Biochemist: The target is a CdiI immunity protein domain-containing protein from Microbacterium hydrocarbonoxydans, with this sequence: MLRALVTWDGDPAQLTRELLSSPPFVRSGLVVLRLQDIDAAIRRFVSGRASAEDLADWAECVHTVEDIDLDDAARDLIAQALFELSTPELFGSMEDISTSLLRRISSS

The starting design is an 89-residue minibinder: MKVFVQKGKGAVKFSFLDENGKKVRIAGAFVSSSGELYFGAANVSEEEYDELLELLQEAKVTAEKLSKSNNTVVDVDSLEELVKYLFKQ

Modelled complex:
């Protein structure tokens, strides 16, 4: 379930509800969110396979789940990406946010 | 004022709620591992923006203090009380 949420293999809200109803201690540290997962989620939006609202919802769900660890090599960029994607109204359009993040990911 | 506070993974978001529970103003901050603060807000007054940013900077909020997930609604009388809530968690 953690891997499915991270890779967006299903409905993020449903996966999150299922995760929160499961024993938490078994899953801690088992799944690491990496820049490639952020990149893939953004490209789903850019290619038209997901709406801006879908991407924001995914980011919010991933941001909320405590048991998802962040890749130490890019922890700040990953965490900032989740913050920006989950609250696009603070920063502008999802298109602009996505363009900026893809550039930042490619140069990291 | 009623505020839905969401924190975790180095970020905190404040959703200011009207009497029907609708989000009418939003602010948020991310703090990097080096302590750099990134702040944004929507539909807030300039005075609210400046006060909240100043309070967060004065409190020296760290990524560690924002790392543990905690989402709750609080009812506070001021932005100062709202920021003080962060340190009670």
């Amino acid at each position: 379930m953690l891997r499915a949420l991270v890779t967006w293999d299903g409905d993020p809200a449903q996966l999150t509800r299922e995760l929160l109803s499961s024993p938490p201690f078994v899953r801690s540290g088992l799944v690491v969110l990496r820049l490639q997962d952020i990149d893939a989620a953004i490209r789903r939006f850019v290619s038209g396979r997901a709406s801006a609202e879908d991407l924001a919802d995914w980011a919010e769900c991933v941001h909320t789940v405590e048991d998802i660890d962040l890749d130490d090599a890019a922890r700040d960029l990953i965490a900032q990406a989740l913050f920006e994607l989950s609250t696009p109204e603070l920063f502008g359009s999802m298109e602009d946010i996505s363009t900026s993040l893809l550039r930042r990911i490619s140069s990291s | 004022m009623k505020v839905f506070v969401q924190k975790g993974k180095g970020a905190v978001k404040f959703s200011f709620l009207d009497e029907n529970g609708k989000k009418v103003r939003i602010a948020g901050a991310f703090v990097s591992s080096s302590g750099e603060l990134y702040f944004g807000a929507a539909n807030v007054s300039e005075e609210e923006y400046d006060e909240l940013l100043e309070l967060l900077q004065e409190a020296k909020v760290t990524a560690e203090k924002l790392s543990k997930s905690n989402n709750t609604v609080v009812d506070v009388d001021s932005l100062e009380e709202l920021v003080k809530y962060l340190f009670k968690q």

How does it sit?

Structural biologist: All the structures and binding outcomes here are computed, not measured. The binder lays its strands against a mostly helical surface. Its Lys13 forms a salt bridge with target Glu60, its Lys9 hydrogen-bonds to the backbone of target His63 and Val65, and its Ala11, Lys13 and Phe30 gather around target Phe83. Each variant carries mutations in the binder and is compared with the template, the best design so far.

Biochemist: Is p.Gly28Glu favourable or unfavourable for binding?

Structural biologist: Strongly unfavourable, by prediction. In the third strand, Gly28 only grazes target Phe83 and Leu90. Glutamate reaches target Phe83 and Thr87, but binder Ala11 and Ile26 lose their packing, suggesting there is little room here.

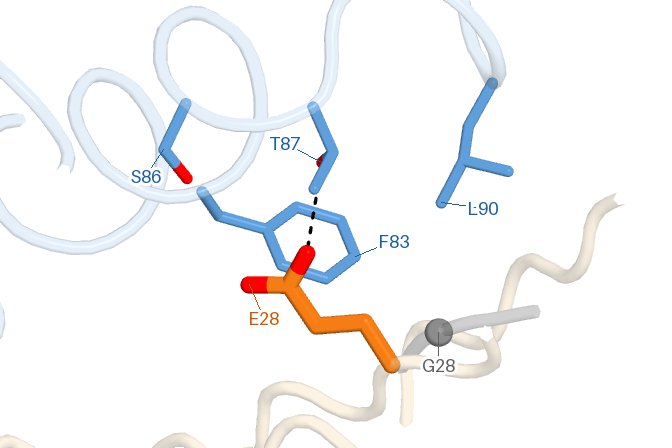
p.Gly28Glu near target Phe83, Thr87 and Leu90, with the old residue gray, the new one orange and the target blue. In every panel, a dashed line is a polar contact in that particular model; the text follows the consensus of the predictions, so the two can differ.

Biochemist: Suppose we introduce p.Val12Ala + p.Ile26Tyr. What happens?

Structural biologist: Probably little change, so the template stays. Position 12 gives up only a glancing contact, and Tyr26 keeps isoleucine's contact with target Glu89 while losing Leu90.

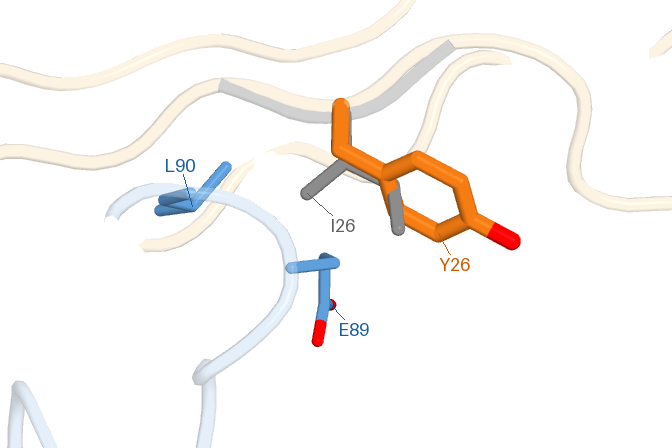
p.Ile26Tyr beside target Glu89 and Leu90.

Biochemist: What does p.Gly28Gln do to affinity?

Structural biologist: It is predicted to reduce it. Glutamine hydrogen-bonds to target Thr87 and the Phe83 backbone, yet binder Ala11 again loses target Phe83. Bulk seems the shared problem, with glutamate's charge perhaps an extra cost.

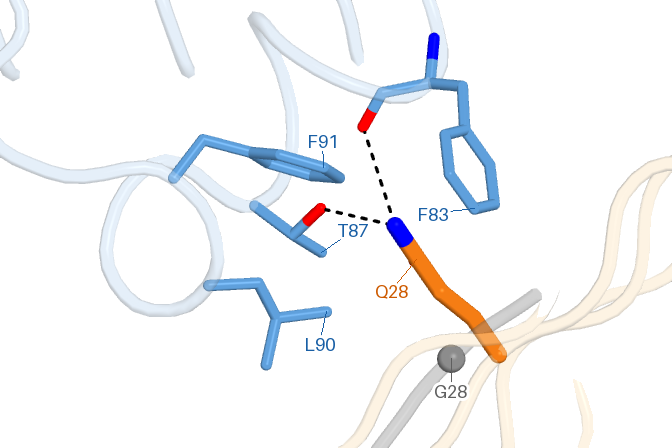
p.Gly28Gln among target Phe83, Thr87, Leu90 and Phe91.

Biochemist: Good or bad for binding: p.Gly8Ala?

Structural biologist: Good, in the model, and it becomes the template. This first-strand residue keeps its backbone hydrogen bond to target His63, and the added methyl group now rests against that histidine, plausibly filling a small gap.

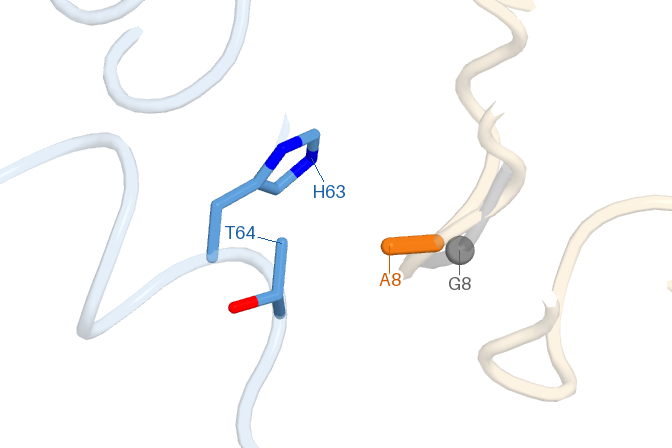
p.Gly8Ala beside target His63 and Thr64.

Biochemist: Does p.Tyr38Val + p.Glu54Arg + p.Ala63His + p.Ser69Asn undermine what the template does well?

Structural biologist: No, it is predicted to build on it, and all are carried forward. Val38, in the fourth strand, meets target Phe91, whereas tyrosine only brushed Gln80 and Phe83. Loop residue Asn69 keeps serine's bond to the target Thr64 backbone and trades hydrogen bonding with Glu66 for packing. The binder's own His63 skims target Arg75, and its Arg54 makes no lasting contact. The credit can't be divided.

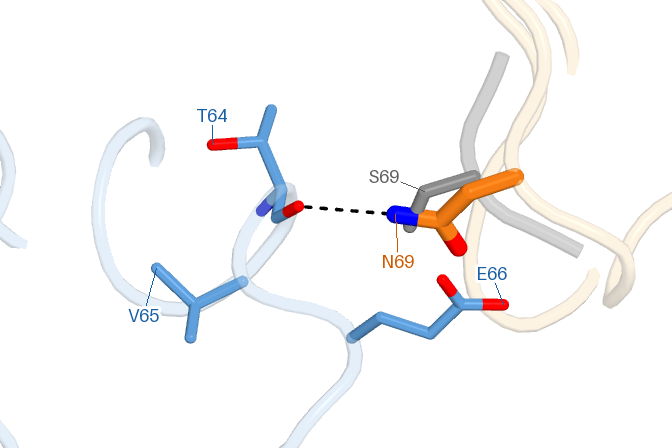
p.Ser69Asn beside target Thr64, Val65 and Glu66.

Biochemist: Is p.Ala42Asn favourable or unfavourable?

Structural biologist: Neither; it looks neutral in the model and isn't kept. Alanine, in the fourth strand, hardly reaches the target. Asparagine hydrogen-bonds to the target Glu89 backbone, which may only repay the cost of shedding water.

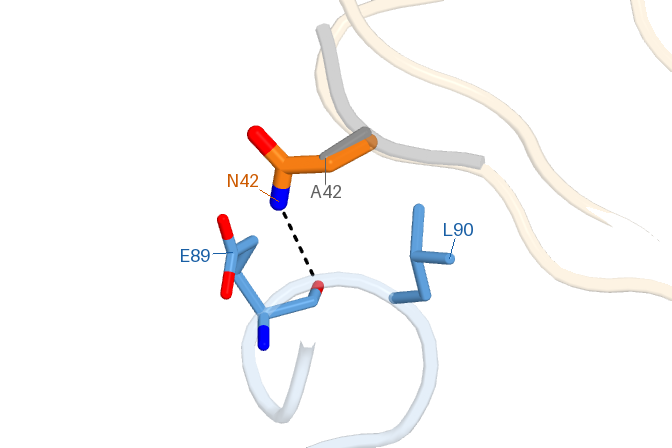
p.Ala42Asn beside target Glu89 and Leu90.

Biochemist: If p.Lys13Tyr goes in, what happens to binding?

Structural biologist: It would probably weaken. In the second strand, tyrosine retains contact with target Phe83, Ser86 and Thr87 and adds His63, but cannot form lysine's salt bridge to Glu60. The charge appears to matter.

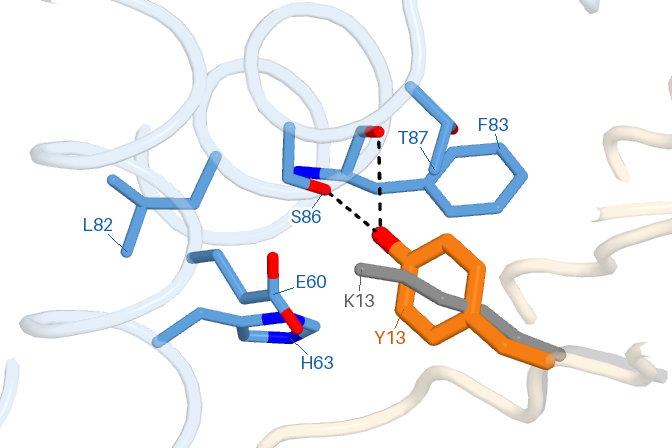
p.Lys13Tyr among target Glu60, His63, Phe83, Ser86 and Thr87.

Biochemist: How does p.Ala8Gly + p.Val38Tyr + p.His63Ala + p.Asn69Ser affect affinity?

Structural biologist: It sharply reduces predicted affinity. Binder position 8 stops packing against target His63, and position 38 leaves target Phe91. Only Arg54 remains of the accepted mutations, so it seems unable to supply the gains alone.

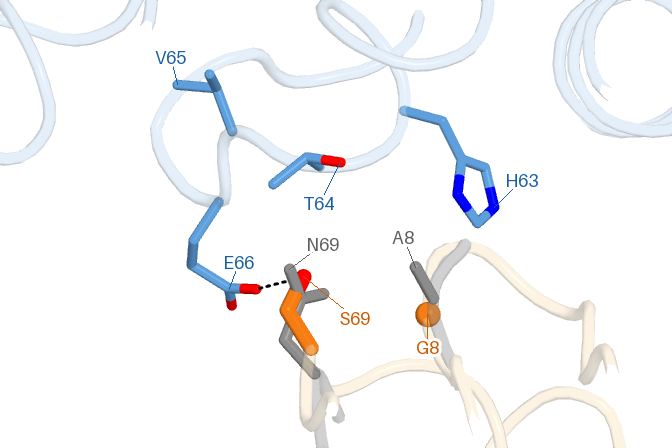
p.Asn69Ser and p.Ala8Gly near target His63, Thr64 and Glu66.

Biochemist: p.Met1Pro + p.Ala42Val: good or bad?

Structural biologist: Good, by prediction, and this is the new template. Val42 settles against target Leu90, a natural hydrophobic pairing, although binder Ile26 loses its contacts. Binder Lys9 also gains packing with target Ile68, and Lys13 engages target His63. Pro1 stays off the target, but could contribute indirectly.

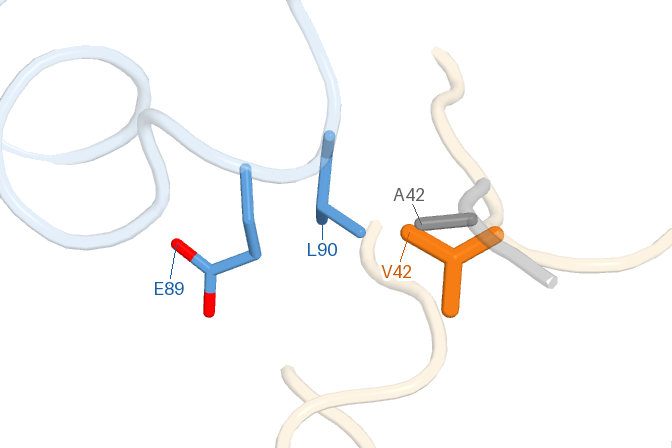
p.Ala42Val beside target Glu89 and Leu90.

Biochemist: Does p.Val12Ala + p.Phe39Met undercut the template?

Structural biologist: Yes, predicted binding falls. Both positions are marginal to the interface before and after, so their own contacts don't explain it. Elsewhere, binder Lys13 loses target His63, and binder Arg25 loses the salt bridge to target Glu60 that it has in the template.

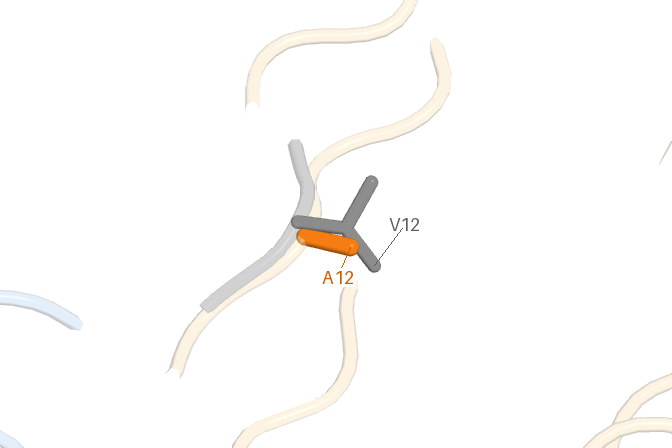
p.Val12Ala, with no target residue near enough to draw.

Biochemist: Is p.Lys9Leu + p.Ala11Leu + p.Arg25Lys + p.Val42Trp favourable or unfavourable?

Structural biologist: Unfavourable, in the model. Leu9 keeps target Leu70 but lacks lysine's amine for bonding to backbone carbonyls. Lys25 loses all arginine's contacts, and Trp42 exchanges target Leu90 for Glu89. Leu11 gains target His63, apparently without compensating.

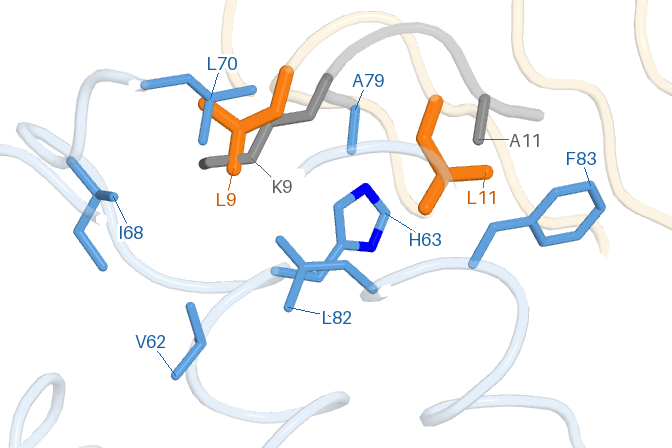
p.Lys9Leu and p.Ala11Leu near target His63, Ile68, Leu70 and Phe83.

Biochemist: Suppose the binder carries p.Ala27Glu + p.Ser34Glu + p.Ser67His + p.Asn69Leu. What then?

Structural biologist: Binding would probably weaken greatly. Leu69 loses asparagine's hold on target Thr64 and Glu66, and His67 makes no steady contact. The glutamates gain nothing and may be repelled by this acidic surface.

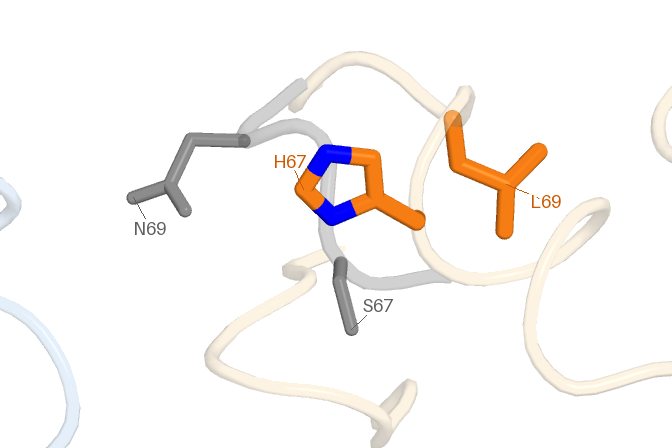
p.Asn69Leu and p.Ser67His, with the old binder laid onto the new pose and no target residue near enough to draw.

Biochemist: What does p.Gly40Arg do to affinity?

Structural biologist: A steep drop is predicted. Glycine, in the fourth strand, lies lightly against target Leu90 and Phe91. Arginine contacts both more fully, but binder Arg25 loses target Leu90 and Phe30 loses target Asp76, as though the bulk shifts the sheet.

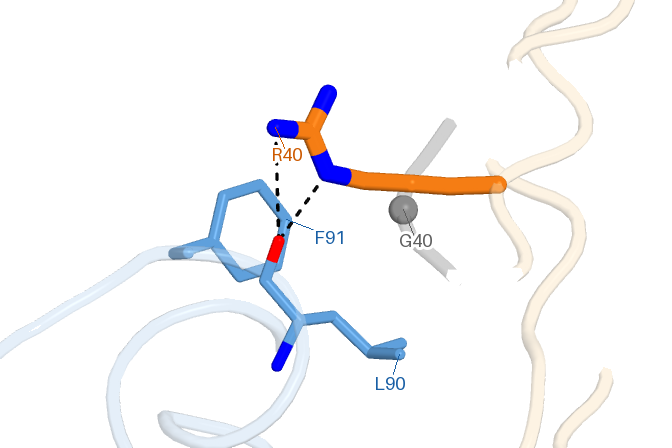
p.Gly40Arg against target Leu90 and Phe91.

Biochemist: Is p.Ala11Gly + p.Val42Arg good or bad?

Structural biologist: Very bad, by prediction, though the pose is too uncertain to read contacts from. The residues replaced made nonpolar contacts with target Phe83 and Leu90, and either loss might matter.

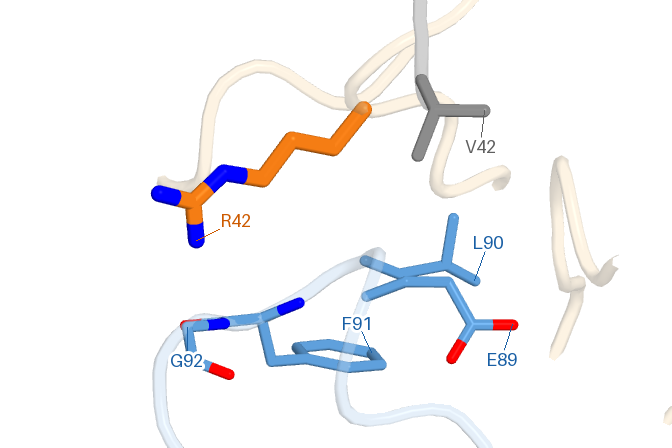
p.Val42Arg near target Glu89, Leu90 and Phe91.

Biochemist: Does p.Gln6Thr + p.Arg25Thr + p.Ala29Trp + p.His63Thr undermine the template?

Structural biologist: Yes, severely, in the model. Thr25 stays against target Thr87, Glu89 and Leu90 but cannot form a salt bridge with Glu60. Binder position 63 loses its hydrogen bond to target Arg75, while Thr6 and Trp29 add nothing. No single culprit is isolated.

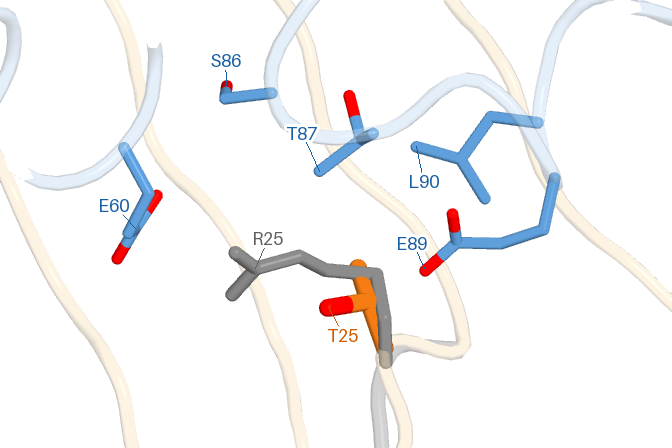
p.Arg25Thr near target Glu60, Thr87, Glu89 and Leu90.

Biochemist: Favourable or unfavourable: p.Phe30Leu + p.Asn69Leu?

Structural biologist: Predicted to be strongly unfavourable. The smaller Leu30 still covers target Ala79, Gln80 and Phe83 but misses Asp76. Leu69 again loses target Thr64 and Glu66. Either could be responsible.

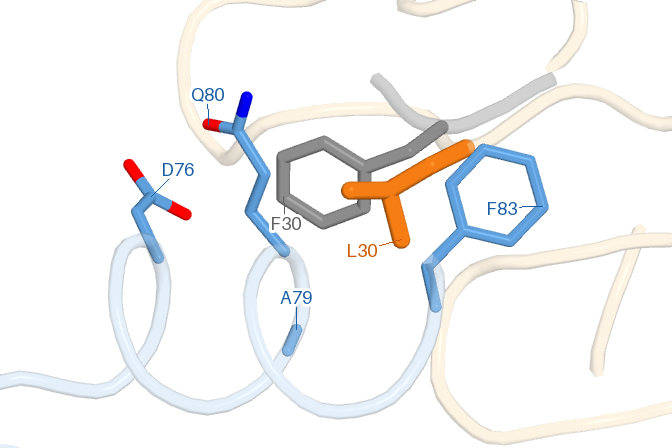
p.Phe30Leu against target Asp76, Ala79, Gln80 and Phe83.

Biochemist: What would happen with p.Lys9Ser + p.Val38Trp?

Structural biologist: Binding is expected to weaken greatly. Serine seems too short to reach the backbone of target His63, Val65 and Ile68 as lysine does, and Trp38 leaves target Phe91 for Gln80.

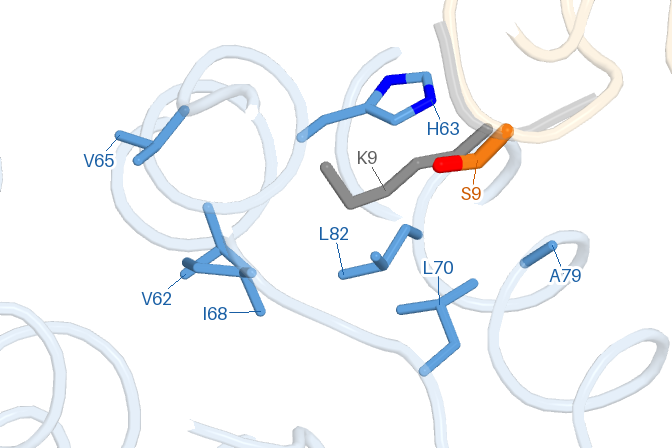
p.Lys9Ser near target His63, Val65, Ile68 and Leu70.

Biochemist: What does p.Arg25Tyr + p.Gly40Met do to affinity?

Structural biologist: It lowers predicted affinity markedly. Tyr25 reduces the salt bridge with target Glu60 to a hydrogen bond. Met40 presses on target Leu90 and Phe91 while binder Phe30 loses target Asp76 and Ala79, echoing the apparent crowding with Arg40.

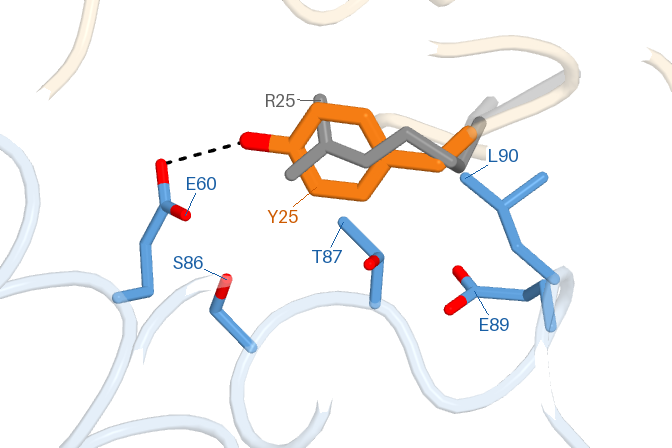
p.Arg25Tyr near target Glu60, Thr87 and Glu89.

Biochemist: Which design comes out best overall?

Structural biologist: The one carrying p.Met1Pro + p.Gly8Ala + p.Tyr38Val + p.Ala42Val + p.Glu54Arg + p.Ala63His + p.Ser69Asn. It is predicted to bind far better than the start, with a confidently modelled interface.

Its sequence is: PKVFVQKAKGAVKFSFLDENGKKVRIAGAFVSSSGELVFGAVNVSEEEYDELLRLLQEAKVTHEKLSKNNNTVVDVDSLEELVKYLFKQ

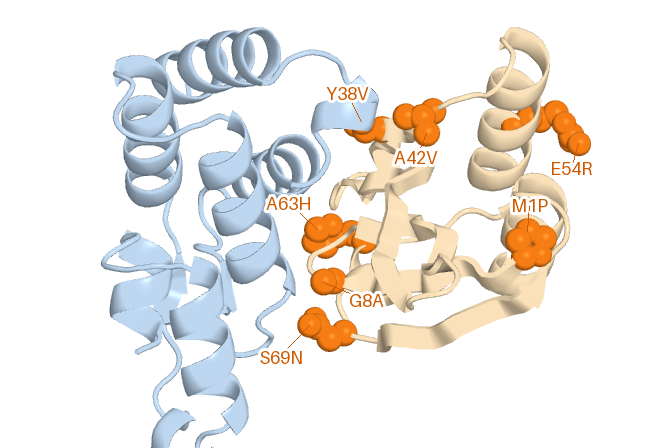
The final complex, with the target pale blue, the binder pale orange and side chains that differ from the start as orange spheres.

Biochemist: So what does this target want from a binder?

Structural biologist: The predictions favour long, positive side chains: binder Lys13 and Arg25 for target Glu60, and Lys9 for the backbone around target His63 to Ile68. They favour compact nonpolar contacts, with binder Ala8 on target His63, Ala11 on Phe83, Val38 on Phe91 and Val42 on Leu90, alongside the broad ring of binder Phe30 over target Asp76 to Phe83. At the edges, binder Ser33, His63 and Asn69 hydrogen-bond to target Asp76, Arg75 and Thr64 respectively.

The clearest evidence comes from lone mutations, which support Ala8, Lys13 and glycine at 28 and 40; the rest leans on combined mutations or modelled contacts. The predictions disfavour bulk at those glycines and giving up the positive charges, even when the replacement makes new contacts of its own.